# A minibinder against a Clostridium DUF4280 protein

The target is a DUF4280 domain-containing protein from Clostridium, or possibly one domain of it: MSSDVSYVARGAKMQCSKGSNKELKINLPASHGAYAQGKALMVETDNVVEANITSFGLCEGEKCCPIILGKWTKCEYDTLINGVPALTTDSELICAKGGRITFVTDGQNE

The starting design is an 86-residue minibinder: GLYEVIIELEDKNGNVKIFDQLMLASSPRRALEKIAMALRKEDANLRITVIDKKTGKVYEFIRERGSSTDVPSALSKDKNYVLTVN

Modelled complex:
Amino acid sequence: MSSDVSYVARGAKMQCSKGSNKELKINLPASHGAYAQGKALMVETDNVVEANITSFGLCEGEKCCPIILGKWTKCEYDTLINGVPALTTDSELICAKGGRITFVTDGQNE
Amino acid sequence: GLYEVIIELEDKNGNVKIFDQLMLASSPRRALEKIAMALRKEDANLRITVIDKKTGKVYEFIRERGSSTDVPSALSKDKNYVLTVN
Repeated sequence: MSSDVSYVARGAKMQCSKGSNKELKINLPASHGAYAQGKALMVETDNVVEANITSFGLCEGEKCCPIILGKWTKCEYDTLINGVPALTTDSELICAKGGRITFVTDGQNE
Repeated sequence: GLYEVIIELEDKNGNVKIFDQLMLASSPRRALEKIAMALRKEDANLRITVIDKKTGKVYEFIRERGSSTDVPSALSKDKNYVLTVN
């Protein structure tokens, strides 16, 4: 059992290294159809602003609107949900303003 | 609606950075406003192109480097908002 990394489910808390809100919950409007602990699992392409990722509060004194670079990285590439890698607690996303977006919780044991 | 947002930044030295993302917003103006506000202090020529994924309609916001124009006011007055239909 790996105790260091787990799959990310809807409602997992995120933080941005430059954002004031360190507990932003990742959202999933429609399940991909895979579950852990009864919670819908997130995937590599769940990077849509205002659908999956909203606002980390303030960034450099201004209201955060993330400018997302690409897809989530450090996913579990051996676990495919509809052909797309599953997110893990190691997964990262980069904002063009220099913020590194990472998970604080996995959303499975809310 | 779902929008594709293309962001072009050209700094004072002519270096261009281009970003392309998906964004959910209540309107193309709202999407433009959020991105333009997030980038308002950037010392760069800014071009934001918003594409409505359902209709293909294209909306554009342009702000020149060094402009002191208040972004919300400019968008409210349509001064930097251009509707382009593909």

## The site

The binding site is made of target loops. Strand 2 of the binder runs alongside target Val48 to Ala51, with binder Leu22 and Leu24 making backbone hydrogen bonds to target Val49. Binder Ile7, Phe19, Gln21 and Leu39 gather around target Ile67. Helix 1 and the loop after it bring positive charges to target Glu50 and Glu62.

All structures here are computed, and every statement about binding is a prediction drawn from the modelled interface, with nothing measured. Each design is made from, and compared with, the best one so far, called the template. Replacements always refer to the binder.

## Helix 1 and the nonpolar patch

The pair M37K/A38S is predicted to be beneficial. In helix 1, Met37 has no lasting contact with the target, whereas Lys37 grazes target Glu62. Ser38 keeps the backbone hydrogen bond that alanine makes to target Lys97 and also rests against target Cys65. Either a positive charge near a carboxylate or a closer fit could help, but the two are not tested separately. Both enter the template.

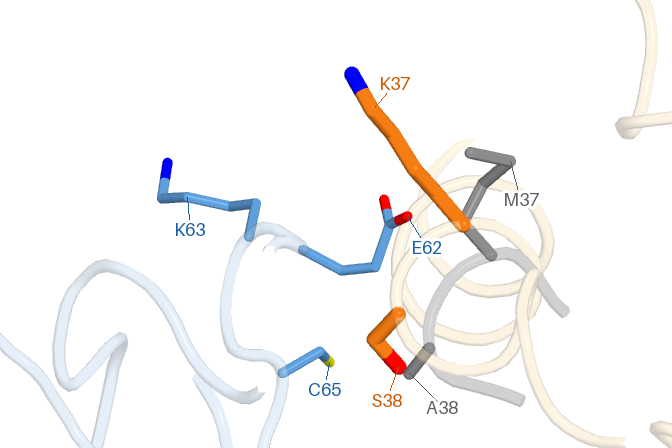
M37K/A38S near target Glu62, Lys63 and Cys65, with old side chains in gray, new ones in orange and target residues in blue. In every panel, a dashed line is a polar contact in that particular model; the text counts only contacts that most of the models share.

With F19Y, the modelled interaction gets stronger. This strand 2 ring lies against target Ile67, Leu69 and Ala96 both before and after. Tyrosine preserves the aromatic surface that suits such nonpolar partners, but no new contact accounts for the benefit of its hydroxyl. Tyr19 is carried forward.

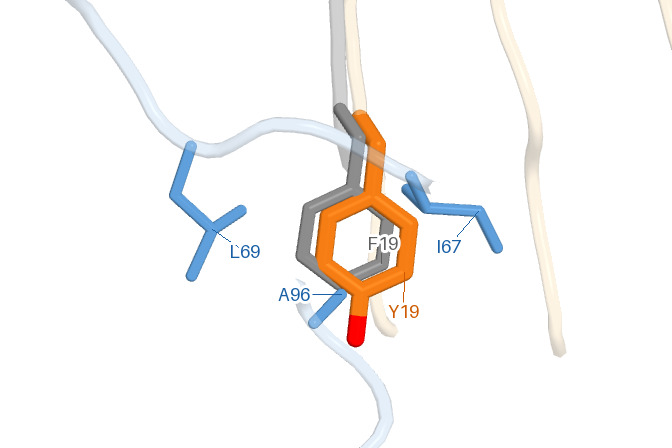
F19Y beside target Ile67, Leu69 and Ala96.

I7M is predicted to be strongly deleterious. From strand 1, methionine still reaches target Ile67, as isoleucine does. Elsewhere, binder Ser38 trades its packing against target Cys65 for a hydrogen bond to that residue's backbone, and binder Glu42 is no longer close to target Glu60. These shifts do not readily explain so large a loss; perhaps a branched, less flexible side chain supports the strand better. The template keeps Ile7.

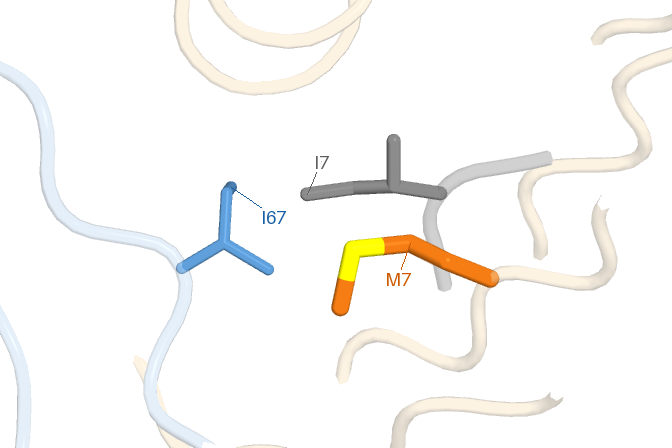
I7M next to target Ile67.

## The paired strand and the acidic loop

L24R weakens the modelled interaction. The backbone hydrogen bond from this strand 2 position to target Val49 survives, as does contact with target Glu50, but packing against target Ala51 is lost. Arginine forms no salt bridge with the glutamate, so its charge seems to bring little in return. The replacement is set aside.

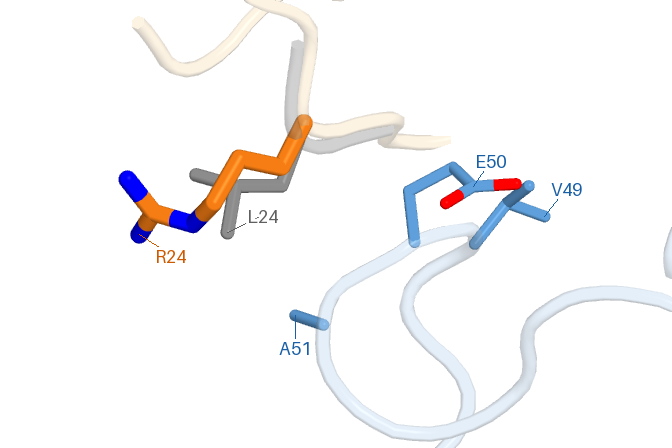
L24R with target Val49, Glu50 and Ala51.

In the loop after helix 1, R40Y/E42K is predicted to be harmful. Tyr40 lies against target Glu62 but cannot reproduce the salt bridge of Arg40. Lys42 removes the like-charge pairing of binder Glu42 with target Glu60, yet finds no steady partner. The lost bridge may outweigh any relief from repulsion, although the effects are not separated. Neither replacement is kept.

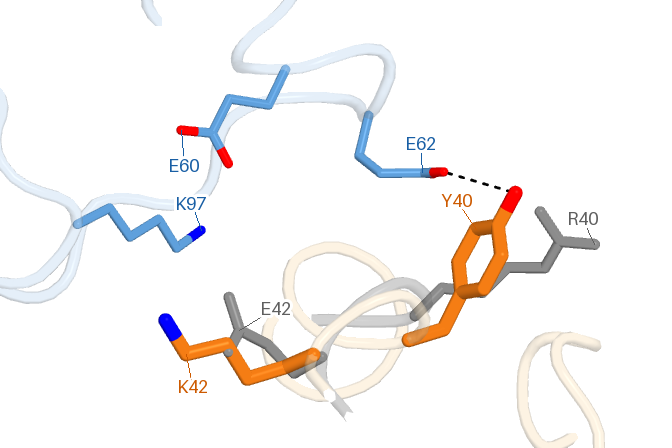
R40Y/E42K with target Glu60, Glu62 and Lys97.

The modelled interaction also gets weaker with R40K. Lysine retains the charge but only brushes target Glu62, and the salt bridge disappears; binder Lys34 meanwhile gains contact with target Cys65. Both substitutes at position 40 lose the bridge, which suggests that the reach and broad guanidinium group of arginine matter. Arg40 stays.

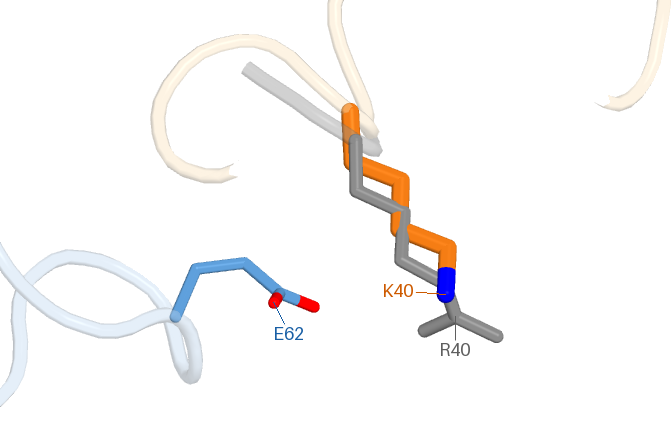
R40K opposite target Glu62.

## Along strands 1 and 2

For M23Y the prediction is strongly deleterious. Met23 sits against target Val49, between the two strand 2 residues that hydrogen-bond to it. With tyrosine, the binder cannot be placed reliably, so the new contacts are unknown. A rigid ring may be too bulky where a flexible chain fits. The template is unchanged.

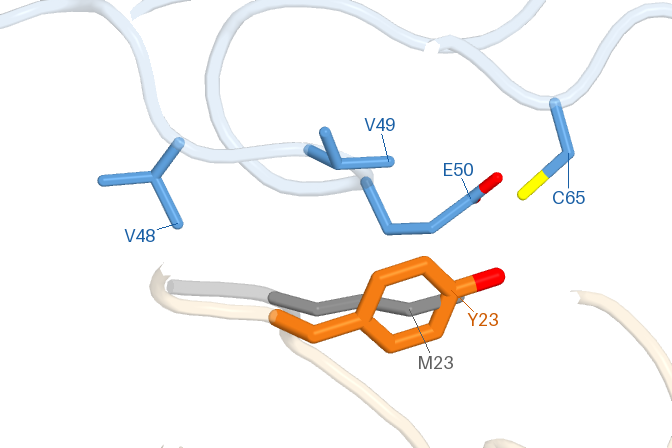
M23Y among target Val48, Val49, Glu50 and Cys65.

E8P makes the modelled interaction much weaker, leaving no trustworthy binding geometry. Binder Glu8 has no steady target contact, so the cause is probably internal. Proline lacks a backbone NH and restricts the chain, and it could distort strand 1 right beside Ile7. It is not adopted.

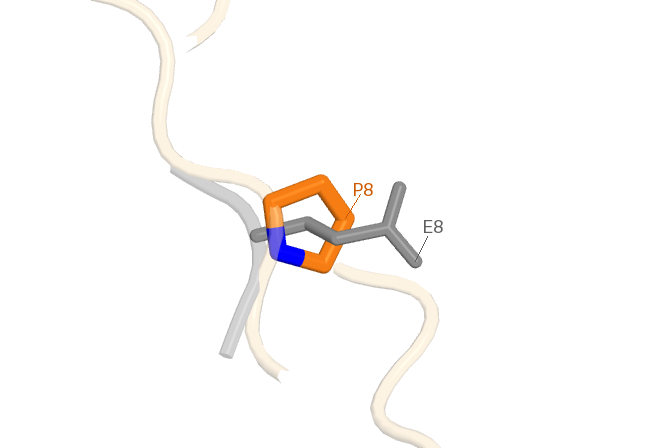
E8P, with the variant laid onto the earlier design's pose and no target residue close enough to draw.

L22Y is predicted to be harmful. Tyrosine still touches target Val48, but the backbone hydrogen bond that Leu22 makes with target Val49 is gone. The larger side chain may hold the two backbones apart, showing how a replacement can cost a bond in which the side chain takes no part. Leu22 remains.

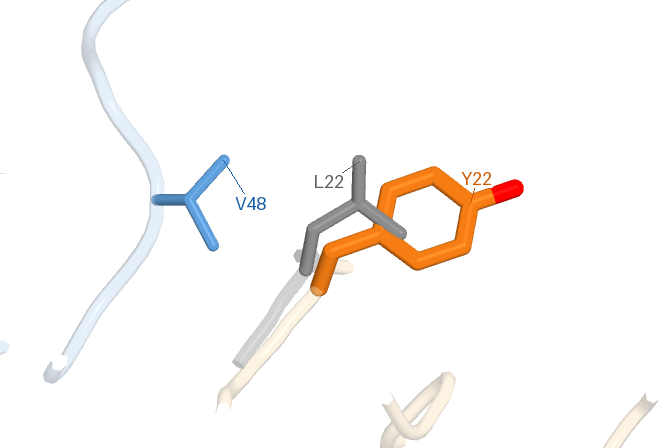
L22Y against target Val48.

L24H likewise gives a weaker modelled interaction. Histidine retains the backbone bond to target Val49 and the packing against target Glu50 and Ala51, so the contacts do not explain the decline. A polar ring may simply fit this surface less well. The template still has Leu24.

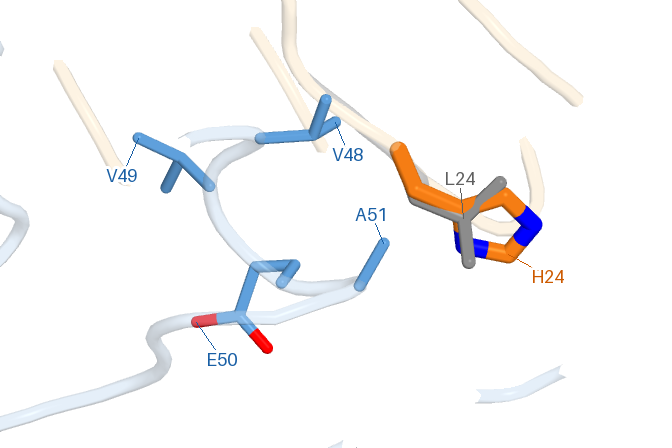
L24H alongside target Val48, Val49, Glu50 and Ala51.

## Around target Glu50

The combination I18T/L24R/K34L is predicted to be helpful. Position 18, in strand 2, has no steady target contact with either residue. Arg24 now keeps all the contacts of leucine, including target Ala51, and adds a hydrogen bond to the backbone of target Glu50. In helix 1, Leu34 gives up the salt bridge of Lys34 with that glutamate, while lying against it and target Cys65.

Since L24R alone is predicted to be harmful, its effect appears to depend on its surroundings. Removing Lys34 might leave arginine a better place beside target Glu50, but no single replacement can be credited. All three join the template.

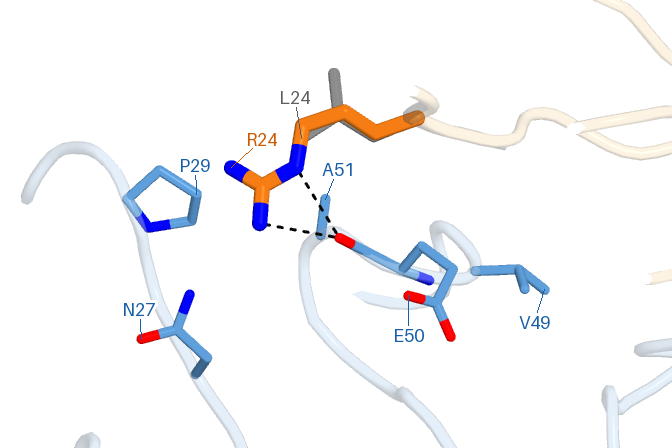
L24R in the I18T/L24R/K34L design, with target Asn27, Pro29, Val49, Glu50 and Ala51.

With L34Q, the modelled interaction gets much weaker. Glutamine hydrogen-bonds to target Glu50 but loses the packing of leucine against Glu50 and Cys65, and binder Arg40 loses its salt bridge with target Glu62. One new hydrogen bond seems poor compensation for the nonpolar contact that leucine, and to a degree the long chain of lysine, can offer. Leu34 is retained.

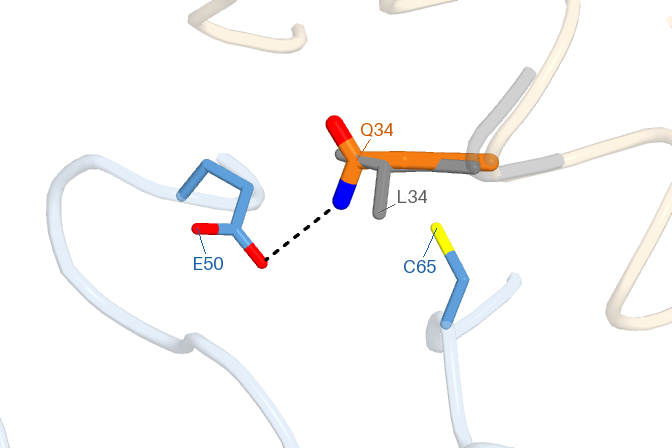
L34Q near target Glu50 and Cys65.

## The contact face and the scaffold behind it

D70Y is predicted to be beneficial. Neither residue at this binder loop position makes steady contact with the target. Elsewhere, binder Lys41 regains a salt bridge with target Glu62, present at the start but since lapsed, and binder Glu42 no longer lies close to target Glu60. The benefit is presumably indirect, perhaps through a small shift in the fold or the loss of a negative charge facing an acidic site. Tyr70 passes into the template.

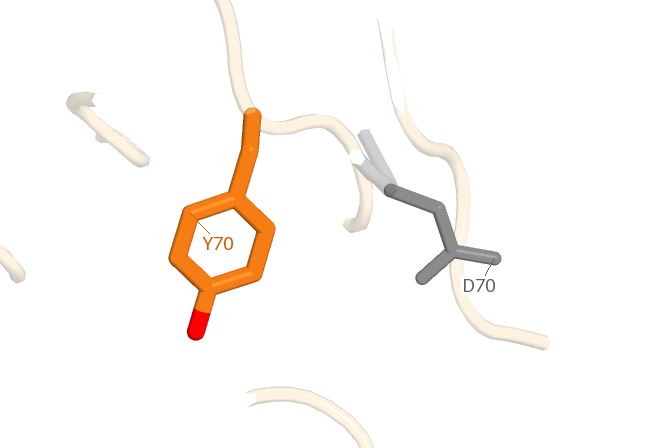
D70Y, with the old binder laid onto the new pose and no target residue close enough to draw.

Q21E is predicted to be very harmful. In the template, strand 2 residue Gln21 rests against target Ile67 and hydrogen-bonds to the backbone of target Pro66 and Ile68. The glutamate design has no dependable pose. Glutamate has nearly the same shape, but it cannot donate a hydrogen bond to a backbone carbonyl and is costly to bury, which probably explains the loss. Gln21 stays.

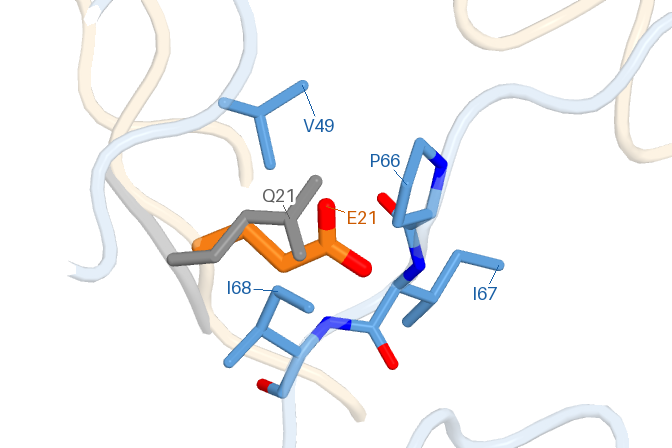
Q21E laid onto the earlier design's pose, with target Val49, Pro66, Ile67 and Ile68.

The reversion Y19F weakens the modelled interaction. Once again, both rings contact target Ile67, Leu69 and Ala96. The preference for tyrosine thus holds in two different templates, although the contacts still offer no reason for it. The template keeps Tyr19.

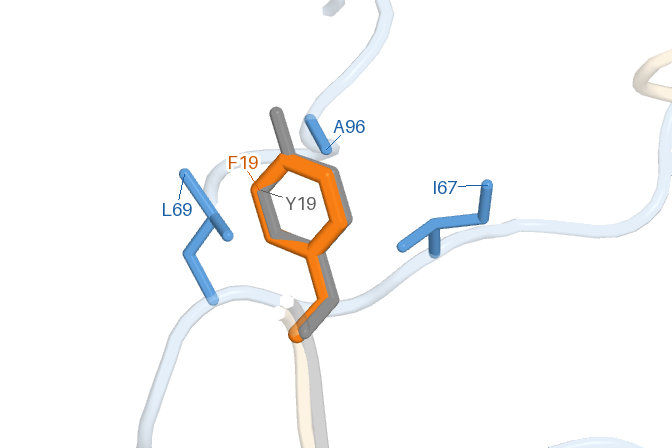
Y19F beside target Ile67, Leu69 and Ala96.

For L34I/I35V/K41S, the predicted effect is strongly deleterious. In the template, Leu34 meets target Glu50 and Cys65, Ile35 skims target Cys65, and Lys41 lies against target Glu62 in a salt bridge. The new design yields no reliable complex. Serine cannot supply that bridge, and the two β-branched replacements may fit helix 1 poorly, but the blame cannot be apportioned. None is carried forward.

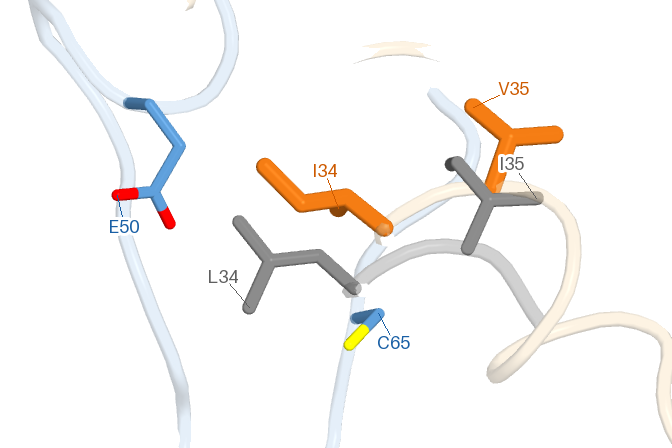
L34I/I35V from the three-replacement design, near target Glu50 and Cys65.

I7V/R24D/K37R also leaves the modelled interaction far weaker, with the binder's placement uncertain. Valine shortens the side chain that meets target Ile67, and Arg37 replaces a lysine that only grazes target Glu62. Asp24 puts a negative charge where arginine packs and hydrogen-bonds with target Glu50. Repulsion there is plausible, though this design does not isolate it. The template stands.

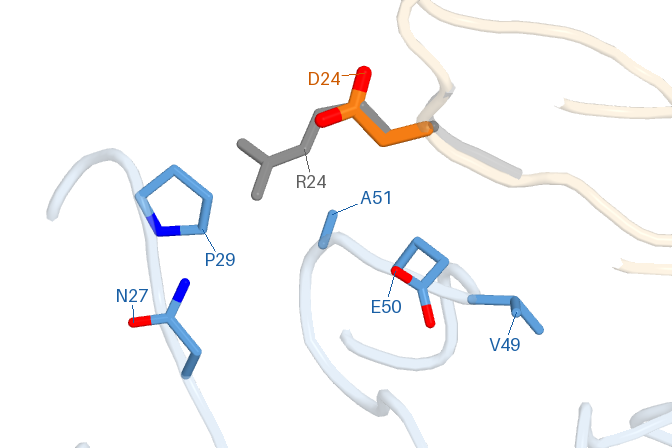
R24D laid onto the earlier design's pose, with target Asn27, Pro29, Val49, Glu50 and Ala51.

With V50F, the modelled interaction gets stronger. Binder position 50 lies in strand 3 and has no steady target contact as either valine or phenylalanine. Binder Leu34 actually loses contact with target Cys65, and binder Leu39 with target Ile67, so the interface contacts do not explain the gain. The larger ring may alter packing within the binder. Phe50 is kept.

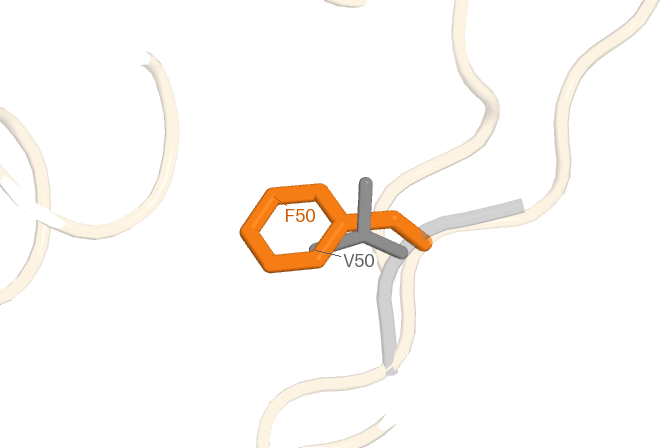
V50F, with no target residue close enough to draw.

## What the target asks of a binder

The best design carries I18T/F19Y/L24R/K34L/M37K/A38S/V50F/D70Y. It is predicted to bind much more strongly than the starting design, and its interface is modelled with confidence.

Its sequence is: GLYEVIIELEDKNGNVKTYDQLMRASSPRRALELIAKSLRKEDANLRITFIDKKTGKVYEFIRERGSSTYVPSALSKDKNYVLTVN

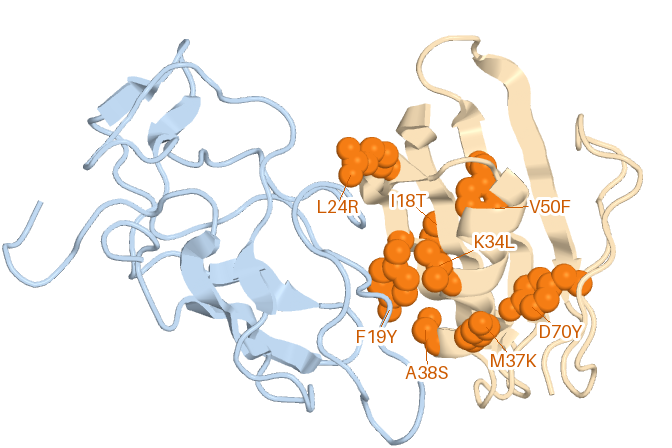
The whole final complex, with the target in pale blue, the binder in pale orange and side chains that differ from the start as orange spheres.

The predictions favor a binder strand that pairs with target Val49 through the backbone of positions 22 and 24, with leucine at 22 and methionine at 23 in preference to tyrosine. Around target Ile67 they favor isoleucine at binder position 7, tyrosine at 19, and a neutral glutamine at 21 that can hydrogen-bond to the target backbone.

The two target glutamates call for different treatment. At Glu62 the models favor salt bridges from binder Arg40 and Lys41, and lysine is an inadequate substitute at 40. At Glu50 they favor packing by binder Leu34 together with Arg24, whose value is seen only in combination. Binder Ser38, introduced with Lys37, provides a small side chain against target Cys65 and a backbone bond to target Lys97. Away from the interface, binder Phe50 and Tyr70 are each predicted to help.

The predictions argue against aromatic bulk at binder positions 22 to 24, methionine at 7, proline in strand 1, glutamine at 34, and a negative charge at 21 or, less certainly, at 24. Keeping the same contacts does not ensure the same predicted strength, so even conservative replacements need to be judged in the template that will carry them.